Biochemist: The target is a phage protein, a putative DNA endonuclease: MKFETWKKIEFINSPKIVGIPVGEYEISSHGNLRQVISDNIRKKVKINTTSDQRPRYGFTLDNGKRVMPFIHQLVAQAFIPNPEGLPNVKHIDGNKSNNYVGNLRWSK

The starting binder is a nanobody: EVQLVESGGGLVQPGRSLTLSCAASGFTVSKRLMGWYRQAPGKQRELVAAIKGDNTYYADSVKGRFTISRDNAKNSIYLQMNSLRPEDTALYYCAAFERYSYYKYWGQGTQVTVSS

Folding the sequences together gives this model.
Amino acid sequence: MKFETWKKIEFINSPKIVGIPVGEYEISSHGNLRQVISDNIRKKVKINTTSDQRPRYGFTLDNGKRVMPFIHQLVAQAFIPNPEGLPNVKHIDGNKSNNYVGNLRWSK
Amino acid sequence: EVQLVESGGGLVQPGRSLTLSCAASGFTVSKRLMGWYRQAPGKQRELVAAIKGDNTYYADSVKGRFTISRDNAKNSIYLQMNSLRPEDTALYYCAAFERYSYYKYWGQGTQVTVSS
């Protein structure tokens, strides 16, 4: 996938986090995150980097709970089918900040 | 093989109720994020309600009128639709999410028409 594509985050659907974020967000095939302000306006969001260099972003869910999923998990959930139901996402090149969809795979 | 079969659609007058059913095979509904979506003519398919475990989720347009539920023994989910309005007219789809992804398996859809 050489062009960046975007998908709406309808649900966060991970092993430990399930819910609808407050606000409208889109995740890209390249690991970028933006907030939808209106039909024609998006605002780039600041992505947090942990000490292990894996990017994360903090969402408030519609039940008031704060959650902080990894960006690579959001990319894989949006763009990579997971018929085996594998829980983890690995970086193929070992660079944990490279969240391009082509660098991600589902893993045990 | 995952299969989802919807039923219970029909023509009803405004203010009336309908119950939609979705029978699932090939997986256990109790362990999946399951949902109802709808698509009105000329519009995009939109989420109506979803359920995972004891948690339920609703679109703002249906809160207080629609209720999603699950019967684990029948491996089925349901959508109780009360106080139906003409704008609820749509093809209603049952959906099952893959574990840990946004990919969905879809049913064939059941038509709900709310008209005088």

Where do they meet?

Structural biologist: The structures and binding effects here are computed predictions, not measurements. Numbering runs sequentially along each chain. Target Phe11 is surrounded by binder Leu33, Leu47, Ala50, Tyr57, Phe97 and Tyr102. The binder's CDR2 loop lies near target Val18 to Ile20, while CDR3 reaches target Asn13, helical Gln77 and the loop that follows.

Biochemist: What happens to binding when binder Lys104 changes to Arg?

Structural biologist: It likely goes down. Lys104 forms a salt bridge with target Glu10, and the mutant has no reliable predicted pose. Arginine keeps the charge, so its broader tip may be what fits less well.

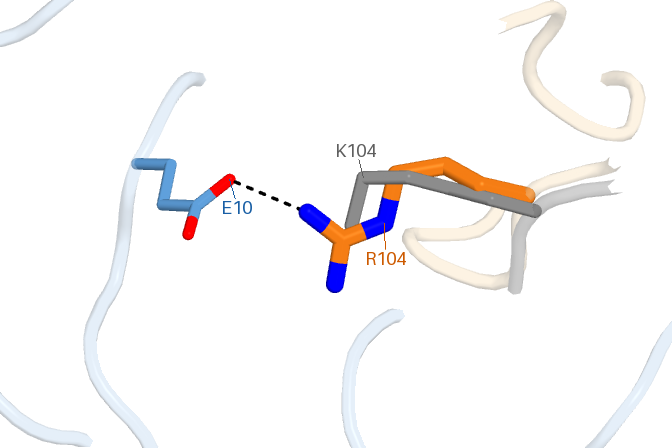
Binder Lys104 (gray) to Arg (orange), with target Glu10 (blue). The close-ups each come from a single predicted structure, whose polar contacts are dashed; the text follows the consensus of the predictions, so the two can differ.

Biochemist: What's the effect of Leu33 to Val with Tyr100 to Gln?

Structural biologist: Negative, by prediction. Binder Leu33 rests against target Phe11 and Asn13, and binder Tyr100 against a patch including target Pro15, Pro87 and Trp106. Both mutations remove nonpolar surface, but this design's placement is uncertain and neither can be blamed alone.

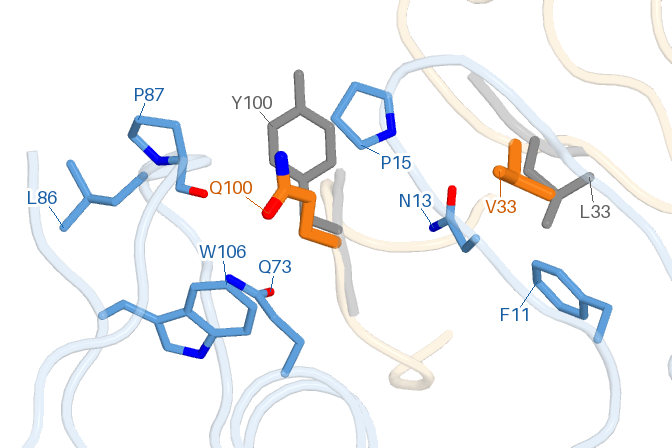
Leu33 to Val and Tyr100 to Gln, with target Phe11, Asn13, Pro15, Pro87 and Trp106.

Biochemist: Does Lys52 to Tyr with Tyr57 to Thr bring stronger binding?

Structural biologist: No, predicted binding roughly matches the parent sequence, meaning the best so far. Binder position 52 still touches target Val18. Thr57 keeps target Ile20 but trades Phe11 and Gly19 for a hydrogen bond to Asp62, perhaps an even exchange. Neither mutation is kept.

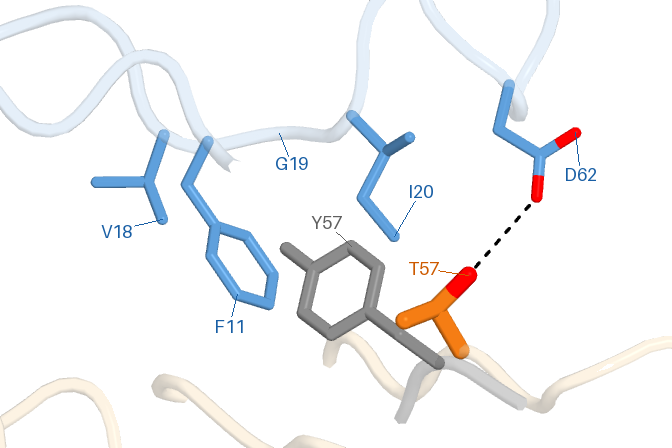
Tyr57 to Thr, with target Phe11, Gly19, Ile20 and Asp62.

Biochemist: Does Leu33 to Tyr weaken binding?

Structural biologist: Yes, it is predicted to. Leucine fits against target Phe11 and Asn13, where a rigid phenol ring may be too bulky. No dependable pose emerges to check that.

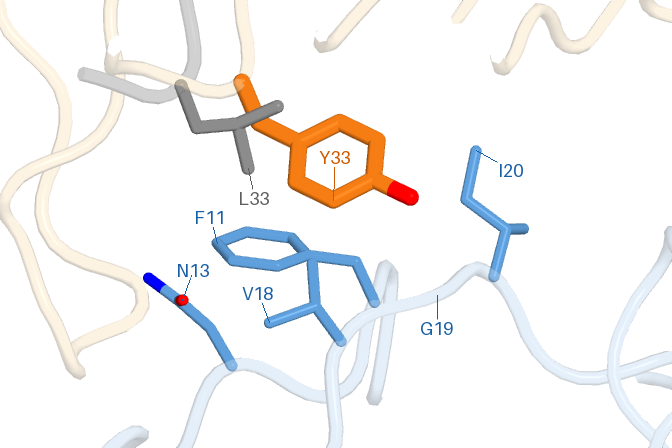
Leu33 to Tyr, with target Phe11, Asn13 and Val18.

Biochemist: Is Ala50 to Ser an upgrade?

Structural biologist: No, a predicted downgrade. Alanine's methyl touches target Phe11. The serine design cannot be placed with confidence, but burying a hydroxyl against that ring could cost it water without supplying a good hydrogen-bond partner.

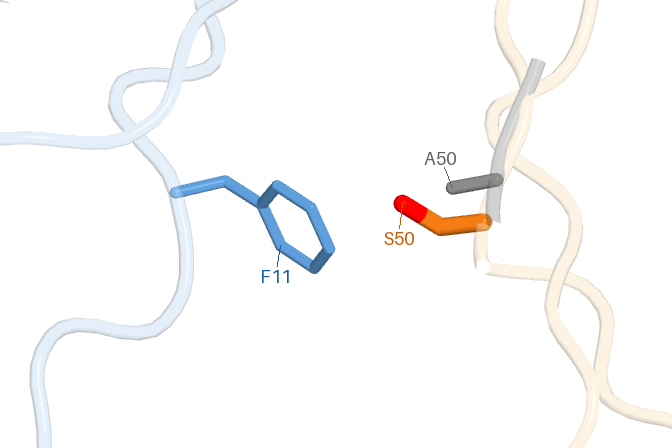
Ala50 to Ser, with target Phe11.

Biochemist: What happens to binding with Asn55 to Tyr?

Structural biologist: It likely goes up, by a lot. Asparagine has no consistent partner, whereas tyrosine lies against target Phe11, Val18, Gly19 and Asp62 and hydrogen-bonds to Asp62. A ring with a polar tip seems well suited to this mixed surface. Binder Tyr57 yields its Phe11 and Gly19 contacts, and binder Lys52 gains a hydrogen bond to target Asn13. This becomes the parent sequence.

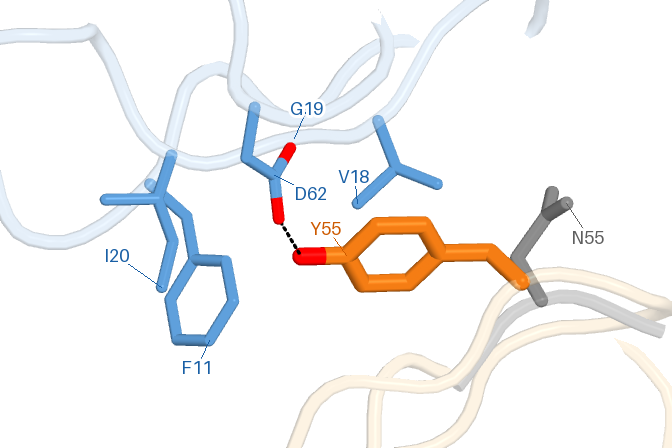
Asn55 to Tyr, with target Phe11, Val18, Gly19 and Asp62.

Biochemist: What's the effect of Lys52 to Leu with Tyr103 to Leu?

Structural biologist: Negative, as modelled. Leu52 still touches target Val18 but cannot make lysine's hydrogen bonds to Asn13 and the Ser14 backbone. Binder Tyr103 covers target Phe79, Ile80 and Pro81 and bonds to the Phe79 backbone, while Leu103 finds no lasting contact. Either loss could matter.

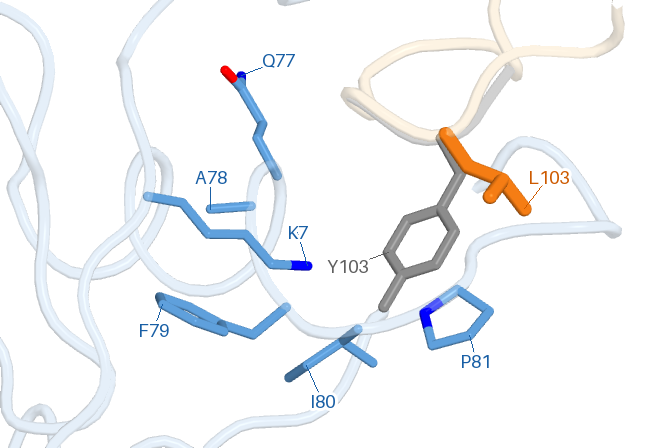
Tyr103 to Leu, with target Phe79, Ile80 and Pro81.

Biochemist: Does Tyr55 to Arg give stronger binding than the parent sequence?

Structural biologist: No, predicted binding weakens sharply, leaving no convincing pose. Arginine could in principle pair with target Asp62, but probably cannot replace the ring's fit against Phe11, Val18 and Gly19.

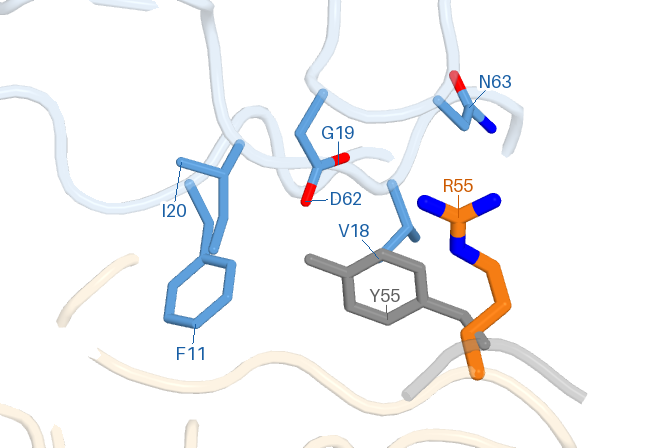
Tyr55 to Arg, with target Phe11, Val18, Gly19 and Asp62.

Biochemist: Does Lys52 to Arg with Tyr103 to Phe weaken binding?

Structural biologist: No, the pair is predicted to strengthen it. Arg52 keeps lysine's contacts and, with its extra donors, adds a hydrogen bond to the target Pro15 backbone. Phe103 loses the hydroxyl's bond but still covers target Phe79, Ile80 and Pro81. Binder Glu98 and Arg99 also gain backbone hydrogen bonds, to target Asn13 and Asn82 respectively. The credit cannot be divided, and both mutations carry forward.

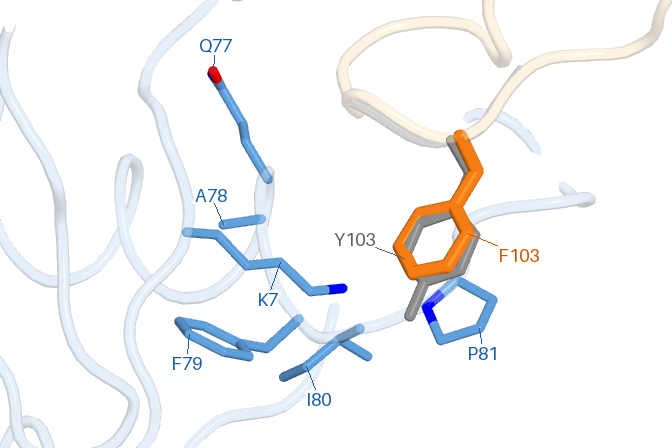
Tyr103 to Phe, with target Phe79, Ile80 and Pro81.

Biochemist: Is Tyr55 to Asp an upgrade?

Structural biologist: No, a computed downgrade. Aspartate holds none of tyrosine's contacts, and target Asp62 may repel it. Binder Tyr57 regains target Phe11 and Gly19, apparently without making up the loss.

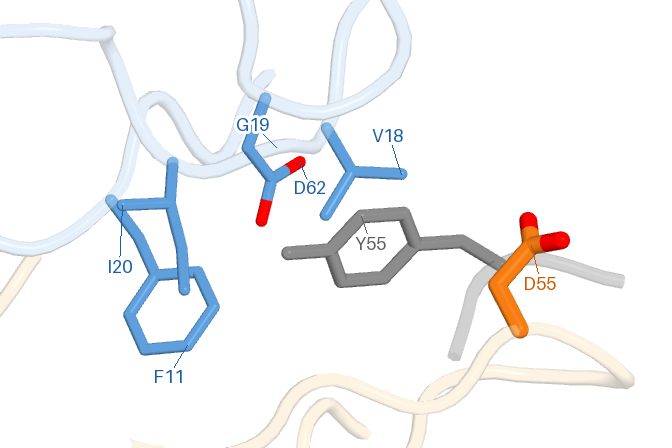
Tyr55 to Asp, with target Phe11, Val18, Gly19 and Asp62.

Biochemist: What happens to binding in the Leu33 to Ile design?

Structural biologist: It likely goes down. Isoleucine keeps target Phe11 and Asn13 and adds Val18, so the contacts don't explain the drop. Branching nearer the backbone may fit less comfortably.

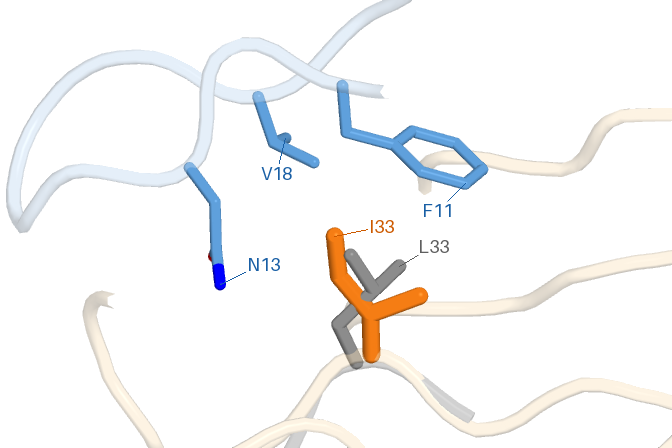
Leu33 to Ile, with target Phe11, Asn13 and Val18.

Biochemist: And the effect of Leu33 to Phe?

Structural biologist: Negative, and the predicted loss is large. Phenylalanine also adds target Val18, but binder Leu47 and Ala50 lose target Phe11, and binder Tyr37 stops packing against target Glu10. The larger ring may wedge the surfaces apart.

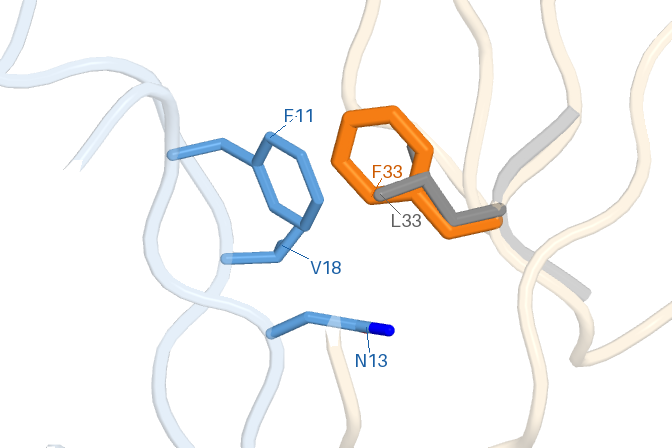
Leu33 to Phe, with target Phe11, Asn13 and Val18.

Biochemist: Does Tyr102 to Leu bring stronger binding?

Structural biologist: Yes, stronger binding is predicted. Leucine retains contact with target Phe11 and Gln77, including the backbone-to-backbone bond with Gln77. It gives up target Ile9, Ala78 and a hydrogen bond to the Phe11 backbone, so the contacts alone don't account for the gain. Perhaps the smaller side chain sits more easily. Leu102 joins the parent sequence.

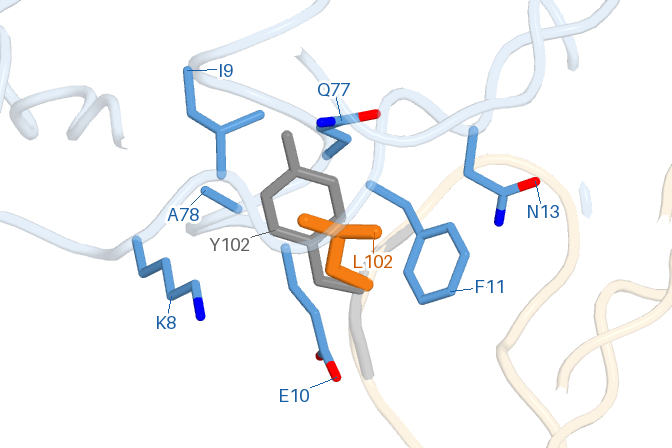
Tyr102 to Leu, with target Ile9, Phe11, Gln77 and Ala78.

Biochemist: Does Tyr100 to Phe weaken binding?

Structural biologist: No, modelled binding looks about the same. Either ring meets target Ser14, Pro15, Pro87 and Trp106, suggesting that the hydroxyl adds little. The parent sequence keeps tyrosine.

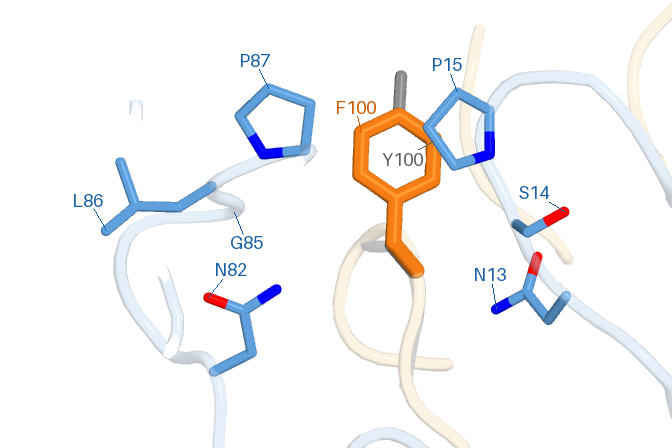
Tyr100 to Phe, with target Ser14, Pro15 and Pro87.

Biochemist: Is Tyr55 to Asp with Phe103 to Leu an upgrade?

Structural biologist: No, an expected downgrade. Asp55 only grazes target Val18, and Leu103 reaches just Pro81 where phenylalanine spans target Ala78 to Pro81. Binder Glu98 loses some contacts too. Asp55 is already unfavorable alone, so leucine's share is unclear.

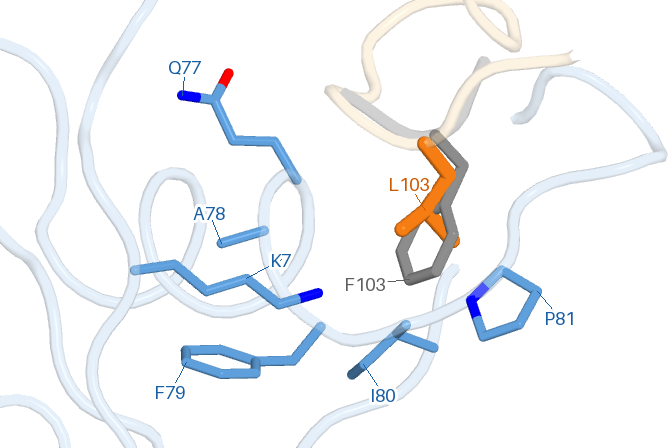
Phe103 to Leu, with target Ala78, Phe79, Ile80 and Pro81.

Biochemist: What happens to binding with Glu98 to Pro?

Structural biologist: It likely falls steeply. Glu98 lies along target Pro81 to Pro83, bonds to the Asn82 backbone and uses its own backbone to bond to target Asn13. Proline merely brushes Asn13 and Asn82. Its ring restricts the backbone and removes the amide hydrogen, which may distort CDR3.

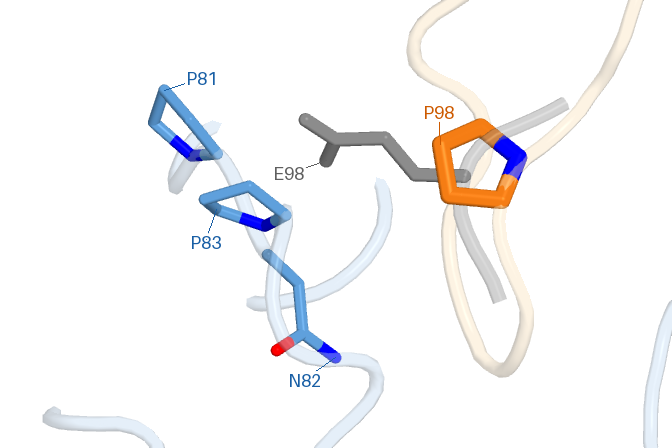
Glu98 to Pro, with target Pro81, Asn82 and Pro83.

Biochemist: What's the effect of Leu33 to Phe with Phe97 to His?

Structural biologist: Strongly negative, by prediction. Both new rings touch target Phe11, but binder Leu47 and Ala50 again lose it. That echoes Phe33 alone, which may suffice to explain the result and leaves histidine's effect unresolved.

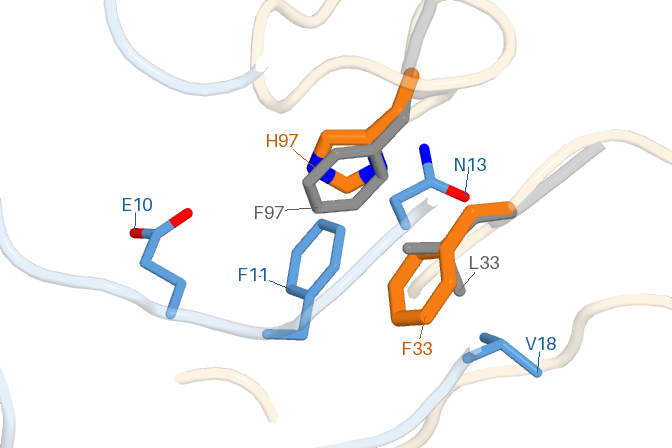
Leu33 to Phe and Phe97 to His, with target Glu10, Phe11, Asn13 and Val18.

Biochemist: Does Leu102 to Glu with Phe103 to Glu strengthen binding?

Structural biologist: No, computed binding weakens greatly, and no trustworthy pose remains. The parent residues cover target Phe11 and Gln77 to Pro81. Adjacent negative charges are probably costly to bury on that largely nonpolar surface, though their effects aren't separated.

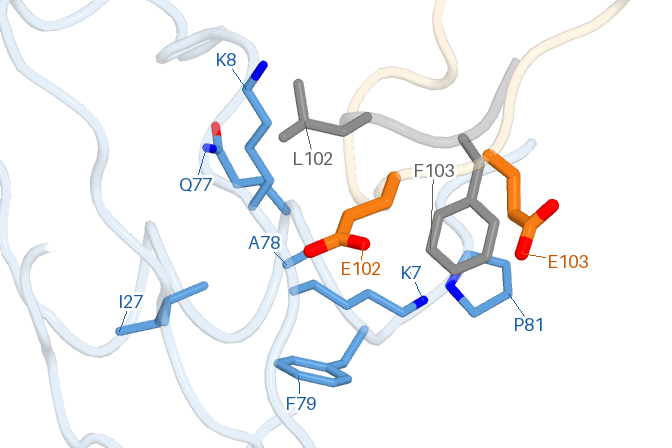
Leu102 to Glu and Phe103 to Glu, overlaid on the parent's pose, with target Gln77, Ala78, Phe79 and Pro81.

Biochemist: Does Ser101 to Tyr weaken binding?

Structural biologist: Yes, severely in the prediction. Tyrosine keeps target Gln77, reaches Trp106 and hydrogen-bonds to Asn82 and the Leu86 backbone. Yet the binder's backbone bonds from positions 98 and 101 to target Asn13 disappear, as does that from Arg99 to target Asn82. Making room for the ring seems to unseat the loop.

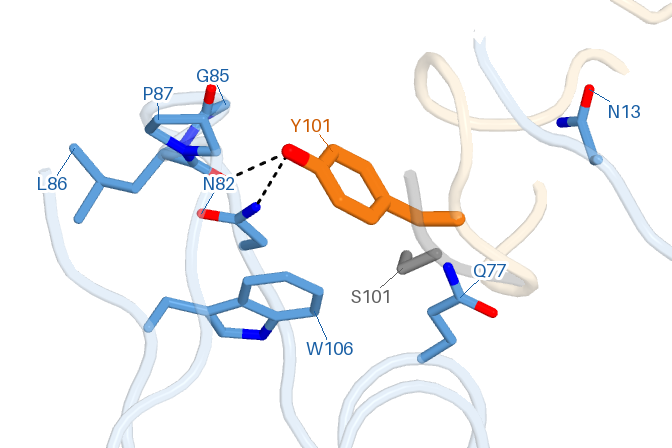
Ser101 to Tyr, with target Asn13, Gln77, Asn82, Leu86 and Trp106.

Biochemist: Which design is best overall?

Structural biologist: The one combining Asn55 to Tyr, Lys52 to Arg, Tyr103 to Phe and Tyr102 to Leu. Its interface is confidently modelled, and its predicted binding is far better than at the start.

Its sequence is: EVQLVESGGGLVQPGRSLTLSCAASGFTVSKRLMGWYRQAPGKQRELVAAIRGDYTYYADSVKGRFTISRDNAKNSIYLQMNSLRPEDTALYYCAAFERYSLFKYWGQGTQVTVSS

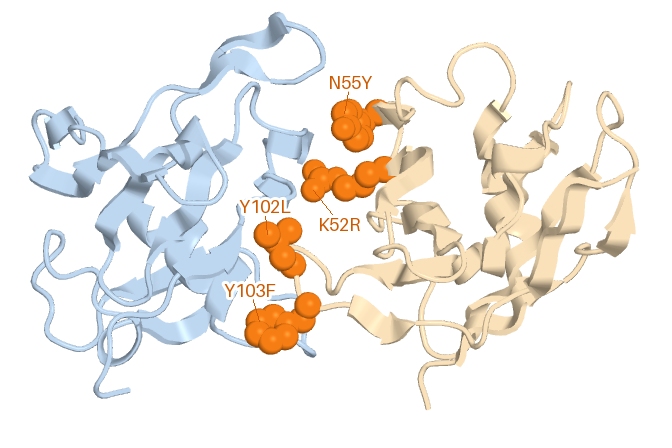
The final complex, with the target pale blue, the binder pale orange and the mutated side chains as orange spheres.

Biochemist: So what does this target want from a binder?

Structural biologist: The predictions favor a closely fitted nonpolar cradle for target Phe11, made of binder Leu33, Leu47, Ala50, Phe97 and Leu102. Leucine fares best of the residues tried at 33, alanine beats serine at 50, and leucine beats tyrosine at 102. Binder Tyr55 brings the clearest gain, with its ring against target Phe11 and Val18 and a hydrogen bond to Asp62.

Around that core, they favor aromatic rings at binder 100, facing target Pro15, Pro87 and Trp106, and at 103, facing target Ala78 to Pro81. Neither seems to need a hydroxyl. Polar anchors come from binder Tyr37 and Lys104 at target Glu10, and from binder Arg52 at target Asn13 to Pro15, though Arg52's benefit is seen only alongside Phe103. The backbone of binder Glu98, Arg99 and a small Ser101 holds target Asn13 and Asn82.

They disfavor rings at binder 33, charge at 55, paired glutamates at 102 and 103, proline at 98 and bulk at 101. An added contact appears to be a poor trade when it disturbs the cradle or those backbone bonds.